Client: My target is dephospho-CoA kinase from Enterococcus faecalis: MTKVLGITGGIATGKSTVVALFKKAGYPIVDGDIIAREIVAKGQPALAAIVETFGPEIVLTTGELDRKKLGQLIFASPQKRELLNETLKPFLRKEILRQIEEAKKKAALVIVDIPLLYEAHYEAIMDQVAVVYVPEKIQKERLMARNQLTEEEAQQRIASQWPIEMKKERADIVFDNQGTREETEQQVKKWLEEQIGKK

The starting design is an 81-residue minibinder: SMKSLKELKKDFVDFVNSRTADDFDTEDGGYKVFAELMKIYMQAYELKKAKPEMKEEIEEFMEKVKDASLDYYMILLIFFN

Computed backbone of the complex, before any changes:
């Protein structure tokens, strides 16, 4: 029976480090942000739905989405922004589920990487959810160093998402990334051994 | 102090109706939009704890705030790669 593990985190918590560990161990990764960009590509059903909703002027002569034209329409109207999202939501969810089902055919564990997992209500389609965690103080320190930000700028970016402590409270699993890469890797290996019977 | 649900709804409506394309000209502009929406969301979250009799109505509002945040996230993914 294949397990579906959702992975989330916060800005500068090191979620990509943990996802890379699972990928290196050979498990398939379903990437929610990549899917969101791909579903509006030329020839995709979601693009056809947008065209039906907003009109043919939002498509270039190449058949690709005219991103500038659609942007002009939706930035002028809260109602059109909402309509775009309501049009896209079912296609996004359907493609995420499709990729999970395809990946289940090939592996005992499927990793689903969705940065806004709780915010978008994707926890319900996971068997378990892991948060890659560091305390907010460490998020701020790492973001300031990595991006050469002031404390105020780093705090603003952190404040743009659910507090990491709220994600930790809701998660089934916490991968603590405060220490060394080796310490984080040990937690992932231990979880794999306990839950998947690492082989 | 703590805002009423009616006040939070007004804050939300006023905020989303005043957004323009200029808000997303820079990455920092996008973070400011998300931070304001999250501020409203967290205020509603605290209100829910203080007024459990209003839980269902407050949670409905919180969902609308989350939906607006997801709307802007989708915009960023489509337009700013």
């Amino acid at each position: 029976m294949t397990k579906v593990l959702g992975i989330t985190g916060g800005i500068a918590t090191g979620k990509s480090t943990v996802v890379a560990l699972f990928k290196k161990a050979g498990y398939p990764i379903v990437d929610g942000d990549i899917i969101a960009r791909e579903i509006v590509a030329k020839g995709q059903p979601a693009l056809a739905a947008i065209v039906e909703t907003f009109g043919p002027e939002i498509v270039l002569t190449t058949g690709e989405l005219d991103r500038k034209k659609l942007g002009q329409l939706i930035f002028a109207s809260p109602q059109k922004r909402e309509l775009l999202n309501e049009t896209l939501k079912p296609f996004l969810r359907k493609e995420i589920l499709r990729q999970i089902e395809e990946a289940k055919k090939k592996a005992a564990l499927v990793i689903v990487d969705i940065p806004l997992l709780y915010e978008a209500h994707y926890e319900a389609i996971m068997d378990q959810v892991a948060v890659v965690y560091v305390p907010e103080k460490i998020q701020k320190e790492r973001l300031m160093a990595r991006n050469q930000l002031t404390e105020e700028e780093a705090q603003q970016r952190i404040a743009s998402q659910w507090p990491i402590e709220m994600k930790k409270e809701r998660a089934d699993i916490v991968f603590d990334n405060q220490g060394t890469r080796e310490e984080t890797e040990q937690q992932v290996k231990k979880w794999l051994e306990e839950q998947i019977g690492k082989k | 102090s703590m805002k009423s649900l009616k006040e939070l709804k007004k804050d939300f409506v006023d905020f989303v109706n005043s957004r323009t394309a200029d808000d997303f000209d820079t990455e920092d502009g996008g973070y400011k939009v998300f931070a304001e929406l999250m501020k409203i969301y967290m205020q509603a979250y605290e209100l829910k704890k203080a007024k459990p009799e209003m839980k269902e109505e407050i949670e409905e509002f919180m969902e609308k705030v989350k939906d607006a945040s997801l709307d802007y996230y989708m915009i960023l993914l489509i337009f700013f790669n």

How does it sit?

Consultant: Mainly on its third and fourth helices. Helix 3 follows the target from Glu153 to Met166. Helix 4 reaches target Asp33 and Arg37, the stretch from Arg67 to Leu92, and a patch around Glu119. The structures, and every verdict on whether binding rises, falls or holds, come from computation rather than measurement.

Client: What about changing binder glutamate 63 to asparagine?

Consultant: Glu63, on helix 4, hydrogen-bonds to target His121. Predicted binding is unchanged. Asn63 finds no lasting partner, which suggests that the bond contributes little. The parent sequence, meaning the best design so far, changes only with an improvement, so Glu63 stays.

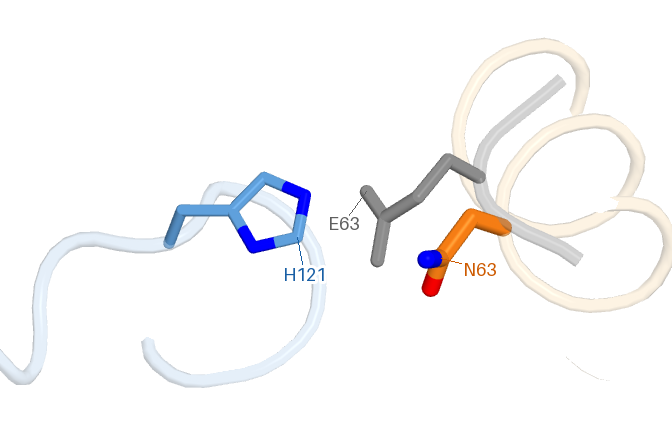
Glutamate 63 to asparagine beside His121, with the old side chain gray, the new one orange and the target blue. Dashes in these pictures mark polar contacts in a single prediction; the description keeps to bonds found in a majority of the models.

Client: And aspartate 71 to methionine?

Consultant: Asp71, also on helix 4, lies against target Asn85 and hydrogen-bonds to it. The replacement improves predicted binding and enters the parent sequence. Met71 rests against target Arg81 and Asn85, while binder Lys66 loses its hydrogen bond to target His121. A flexible, uncharged chain is probably easier to bury here than a carboxylate, which must shed tightly held water.

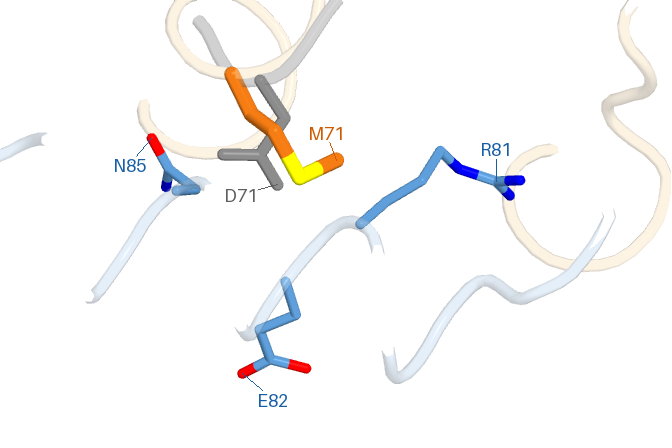
Aspartate 71 to methionine, with target Arg81, Glu82 and Asn85.

Client: What does phenylalanine 80 to histidine do?

Consultant: Phe80, near the end of helix 4, has no consistent contact with the target. This variant leaves predicted binding unchanged. His80 makes none either, so the position seems to lie outside the interface.

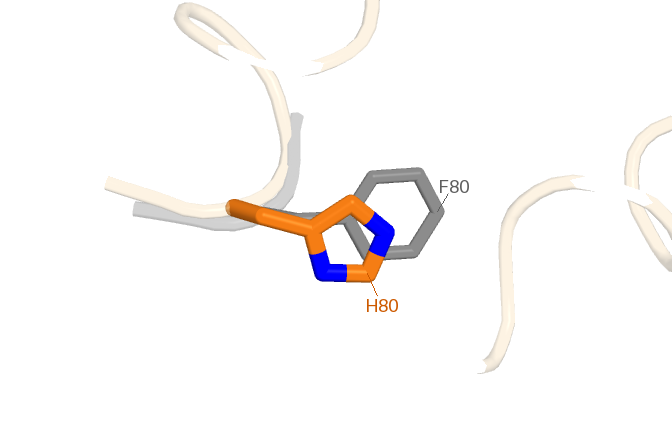
Phenylalanine 80 to histidine, with no target residue close enough to draw.

Client: How about lysine 66 to methionine?

Consultant: In the parent sequence, Lys66 on helix 4 touches target His121 and Trp162. Predicted binding is improved, and Met66 is carried forward. It settles against target Glu119. Methionine keeps much of lysine's reach without the charge, which may suit a partly covered spot near aromatic rings.

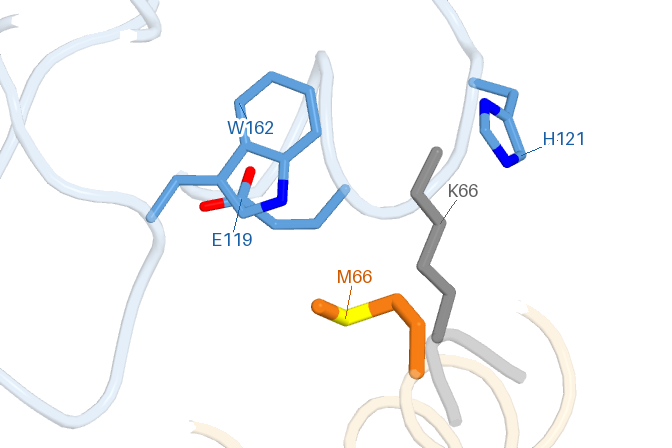
Lysine 66 to methionine, with target Glu119, His121 and Trp162.

Client: On helix 3, what comes of phenylalanine 34 to leucine?

Consultant: Phe34 leans on target Ser160. With leucine, predicted binding improves, so this variant becomes the parent sequence. Leu34 touches the same serine, and the contacts alone don't explain the gain. Perhaps the rigid ring is an awkward fit.

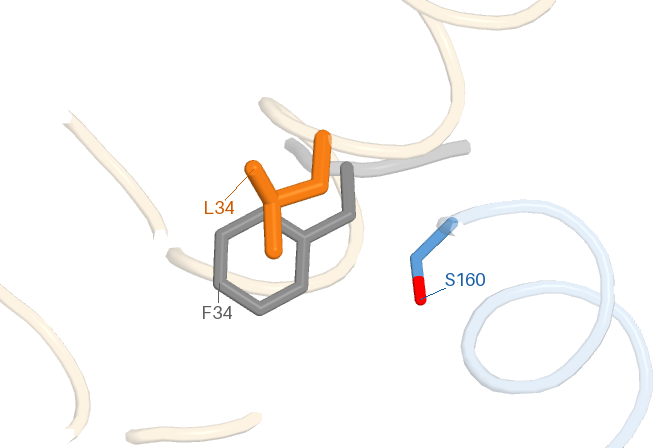
Phenylalanine 34 to leucine, next to target Ser160.

Client: And alanine 21 to serine?

Consultant: Ala21, on helix 2, touches target Phe75. There is no change in predicted binding. Ser21 meets the same ring, and its hydroxyl apparently adds nothing useful.

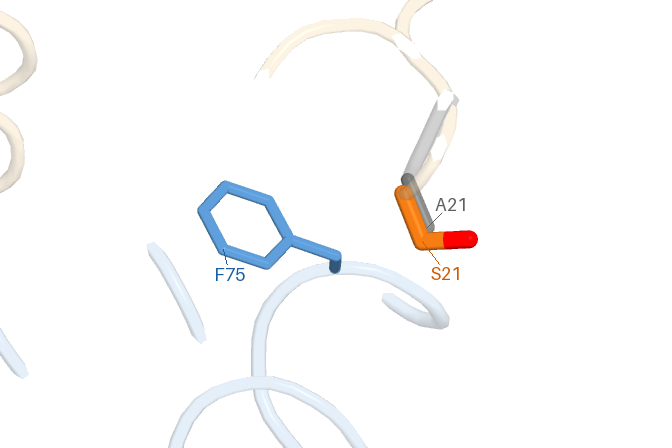
Alanine 21 to serine, beside target Phe75.

Client: What about serine 4 to threonine?

Consultant: Ser4 sits in a loop near the binder's amino terminus, without a regular target partner. Predicted binding stays the same. Thr4 also lacks one, so the extra methyl group probably has nothing to act on.

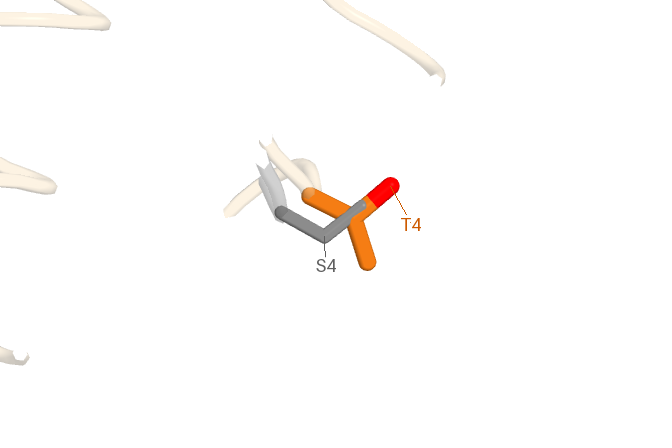
Serine 4 to threonine, with no target residue within drawing range.

Client: How does leucine 70 to serine fare?

Consultant: Leu70, on helix 4, nestles against target Leu116, Glu119 and Ala120. Predicted binding is reduced, and the parent sequence keeps leucine. Ser70 only grazes the last two of those residues. A small polar side chain likely leaves this patch poorly filled and gives up the benefit of burying hydrophobic surface.

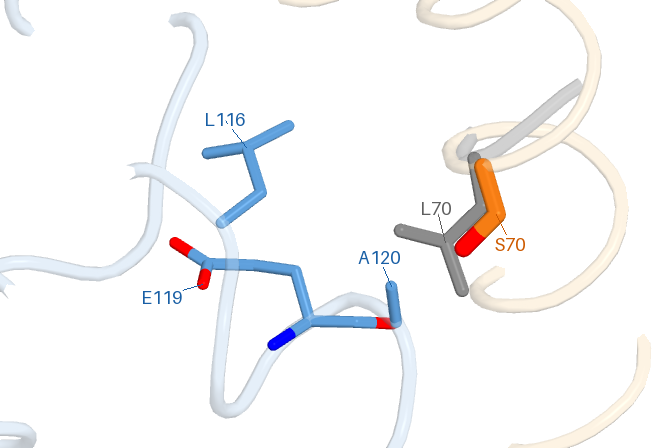
Leucine 70 to serine, with target Leu116, Glu119 and Ala120.

Client: And alanine 35 to leucine?

Consultant: Ala35, on helix 3, lies against target Gln156 and Ala159. This replacement reduces predicted binding, so alanine stays. Leu35 reaches the same pair, but binder Tyr31 loses contact with target Arg157. The helices probably approach too closely here to take extra bulk without shifting.

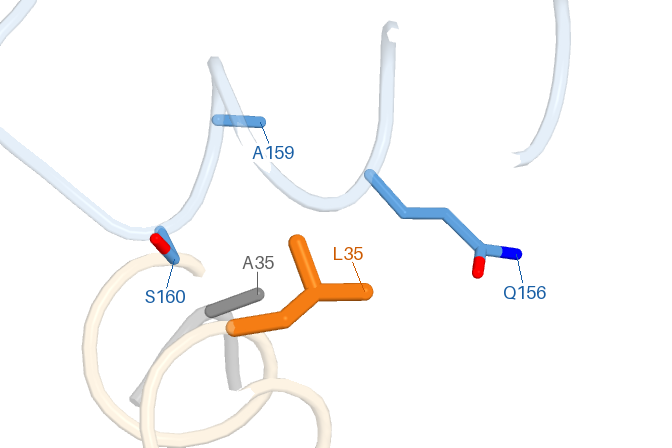
Alanine 35 to leucine, with target Gln156, Ala159 and Ser160.

Client: What happens with aspartate 28 to glutamine?

Consultant: Asp28, early in helix 3, can form a salt bridge with target Arg157, but it also sits near the negative charge of target Glu153. Predicted binding is improved, and Gln28 joins the parent sequence. It lies against Glu153 and hydrogen-bonds to that residue's backbone, as well as to target Gln156 and Arg157. The neutral amide can both donate and accept hydrogen bonds. Together with relief from charge repulsion, that plausibly outweighs the salt bridge.

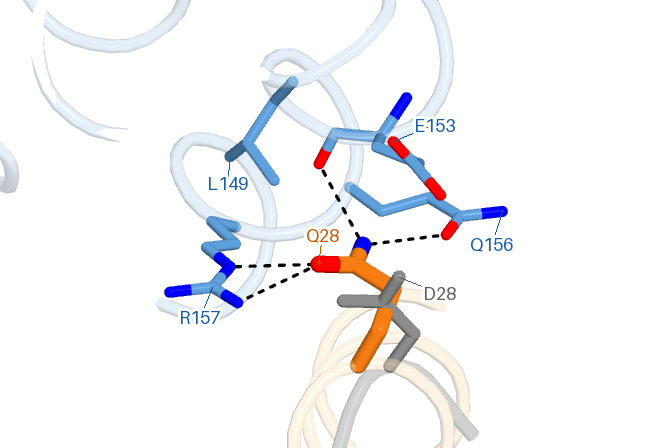
Aspartate 28 to glutamine, with target Leu149, Glu153, Gln156 and Arg157.

Client: How about isoleucine 75 to valine?

Consultant: Ile75, on helix 4, contacts target Ile74 and Leu84. Predicted binding holds steady. Val75 keeps only the first contact, while binder Met74 picks up target Ala36 and Ile39, which may compensate.

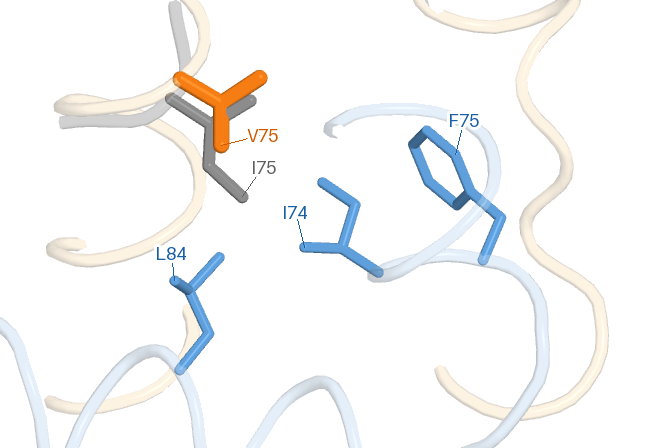
Isoleucine 75 to valine, with target Ile74, Phe75 and Leu84.

Client: Back on helix 3, what about leucine 34 to lysine?

Consultant: Leu34 rests on target Ser160. The variant's predicted binding is unchanged, so leucine remains. Lys34 keeps that contact and hydrogen-bonds to the serine's backbone, but bonds from binder Val16 to target Arg81 and from binder Asp67 to target Asn85 disappear. Since leucine and lysine both serve, avoiding the bulky ring may matter more here than being hydrophobic.

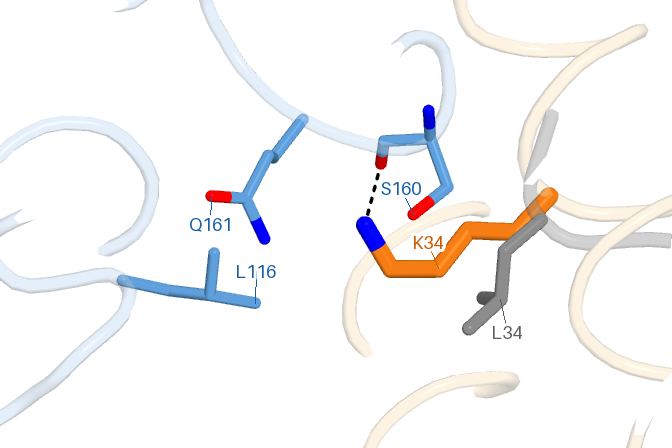
Leucine 34 to lysine, with target Leu116, Ser160 and Gln161.

Client: And alanine 21 to phenylalanine?

Consultant: Ala21 still touches just target Phe75. Predicted binding comes out unchanged. Phe21 spreads across target Lys68, Gly71, Gln72 and Phe75, yet the wider contact brings no evident benefit. With serine also tolerated, this looks like a permissive edge of the interface.

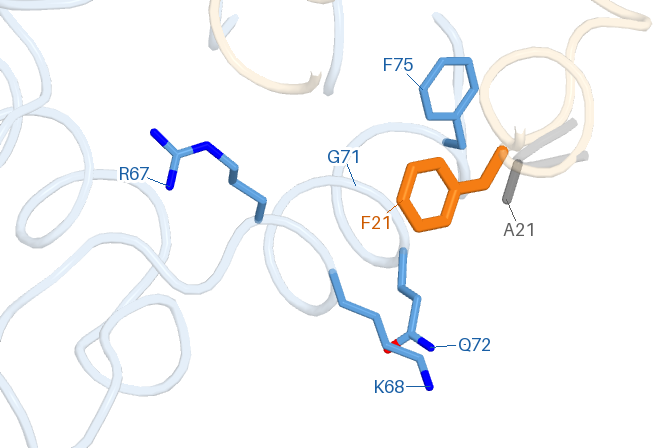
Alanine 21 to phenylalanine, with target Arg67, Lys68, Gly71, Gln72 and Phe75.

Client: What does phenylalanine 24 to leucine give?

Consultant: Phe24, on helix 2, also meets target Phe75. The replacement makes no difference to predicted binding. Leu24 preserves the contact, so pairing two aromatic rings appears unnecessary.

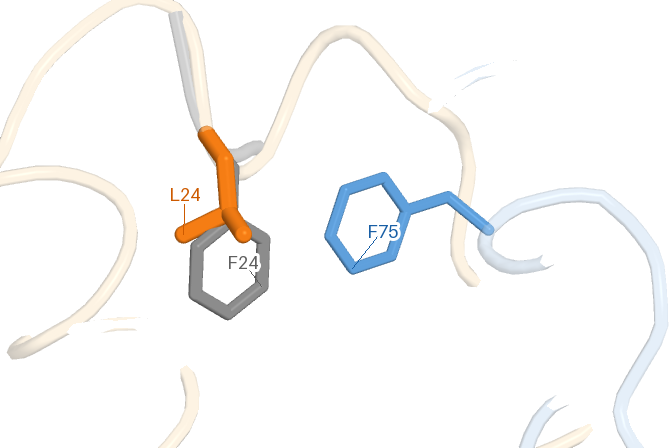
Phenylalanine 24 to leucine, beside target Phe75.

Client: How about leucine 77 to glutamine?

Consultant: Leu77, on helix 4, lies against target Asp33 and Arg37, with a backbone hydrogen bond to the arginine. Predicted binding is unchanged. Gln77 retains only the aspartate contact, but binder Asn81 now touches the arginine, possibly offsetting the loss.

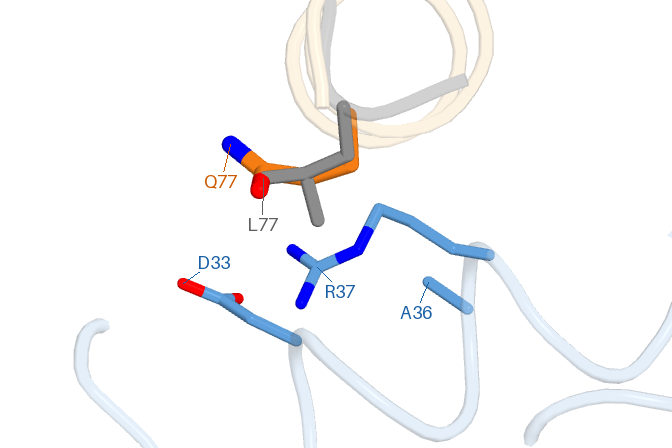
Leucine 77 to glutamine, with target Asp33, Ala36 and Arg37.

Client: And valine 16 to glycine?

Consultant: Val16, on helix 1, hydrogen-bonds through its backbone to target Arg81. Predicted binding remains level with the parent sequence. Gly16 makes the same bond, which needs no side chain, and that probably explains the tolerance.

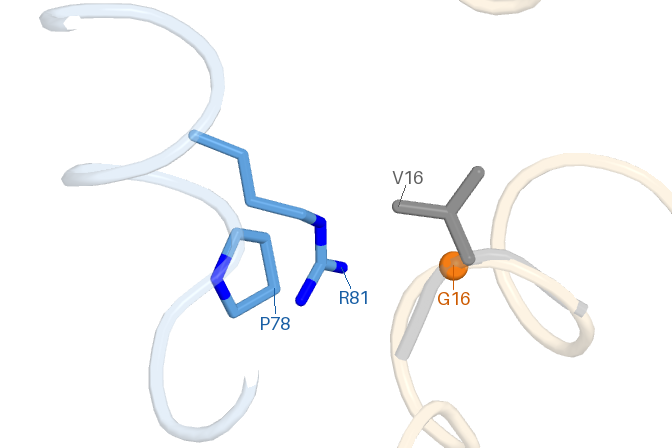
Valine 16 to glycine, with target Pro78 and Arg81.

Client: What about methionine 66 to lysine?

Consultant: Met66 sits against target Glu119. Restoring lysine reduces predicted binding, so methionine stays. Lys66 touches target Glu119 and His121 and even hydrogen-bonds to the histidine. Both directions of this swap favor methionine, suggesting that partly burying the charge costs more than the bond repays.

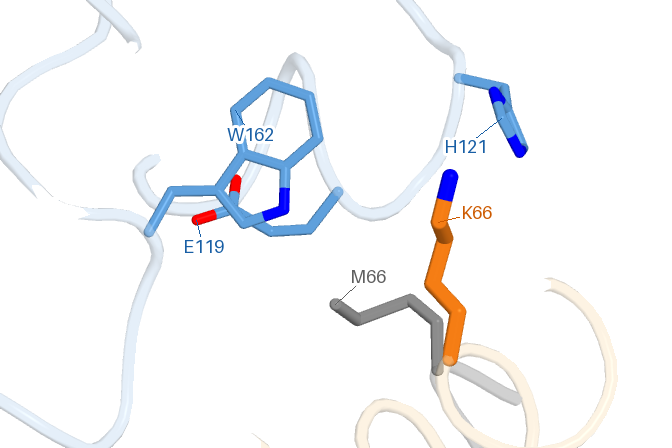
Methionine 66 to lysine, with target Glu119, His121 and Trp162.

Client: And phenylalanine 79 to methionine?

Consultant: Phe79, near the end of helix 4, covers target Arg67, Gly71 and Phe75. Predicted binding is unchanged, and the parent sequence stands. Met79 merely brushes the arginine, and the contacts don't explain why so much packing can be spared.

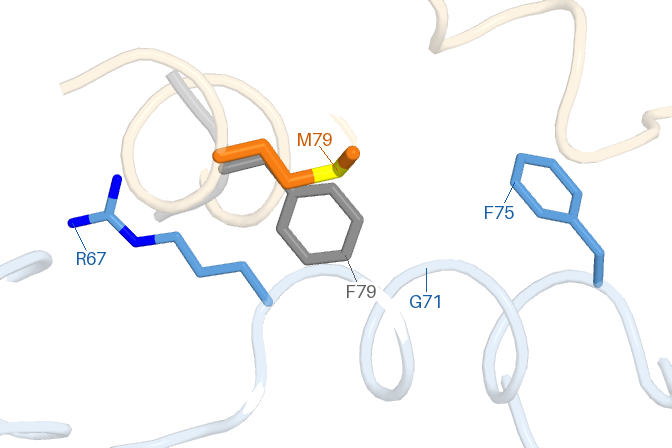
Phenylalanine 79 to methionine, with target Arg67, Gly71 and Phe75.

Client: Which design comes out best overall?

Consultant: The one combining aspartate 71 to methionine, lysine 66 to methionine, phenylalanine 34 to leucine and aspartate 28 to glutamine. Its predicted binding is greatly improved over the start, and its interface is modelled with confidence. Its sequence is: SMKSLKELKKDFVDFVNSRTADDFDTEQGGYKVLAELMKIYMQAYELKKAKPEMKEEIEEFMEKVMDASLMYYMILLIFFN

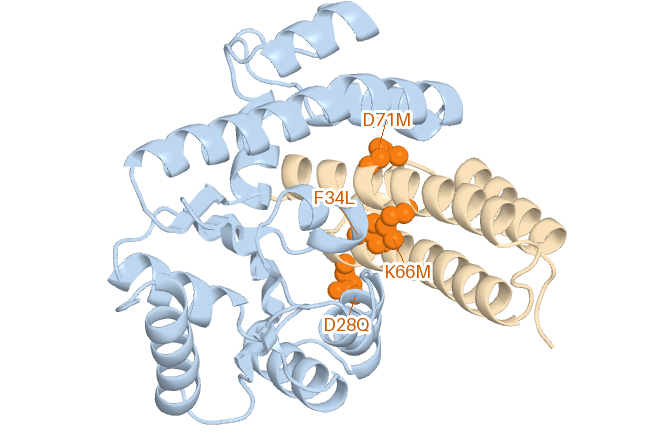
The whole final complex, with the target pale blue, the binder pale orange and the side chains that differ from the start as orange spheres.

Client: So what does this target want from a binder?

Consultant: On helix 4, the predictions favor sizeable nonpolar side chains: Met66 by target Glu119, Leu70 against target Leu116 and Ala120, and Met71 along target Arg81 and Asn85. On helix 3, they favor a neutral hydrogen-bonding residue, Gln28, among target Glu153, Gln156 and Arg157. They also prefer small Ala35 facing target Ala159, and leucine or lysine at binder position 34 against target Ser160.

Binder Met38, Tyr41 and Met42 around target Trp162 and Pro163 also form part of the modelled interface, as do binder Tyr72, Tyr73 and Met74, though no variant tests them. Binder positions 4, 16, 21, 24, 63, 75, 77, 79 and 80 tolerate the individual replacements tried, without gain.

In the binder, the predictions argue against aspartate at 28 or 71, lysine at 66, phenylalanine at 34, added bulk at 35 and a small polar residue at 70. Matching size and charge to each spot appears to count for more than simply adding contacts.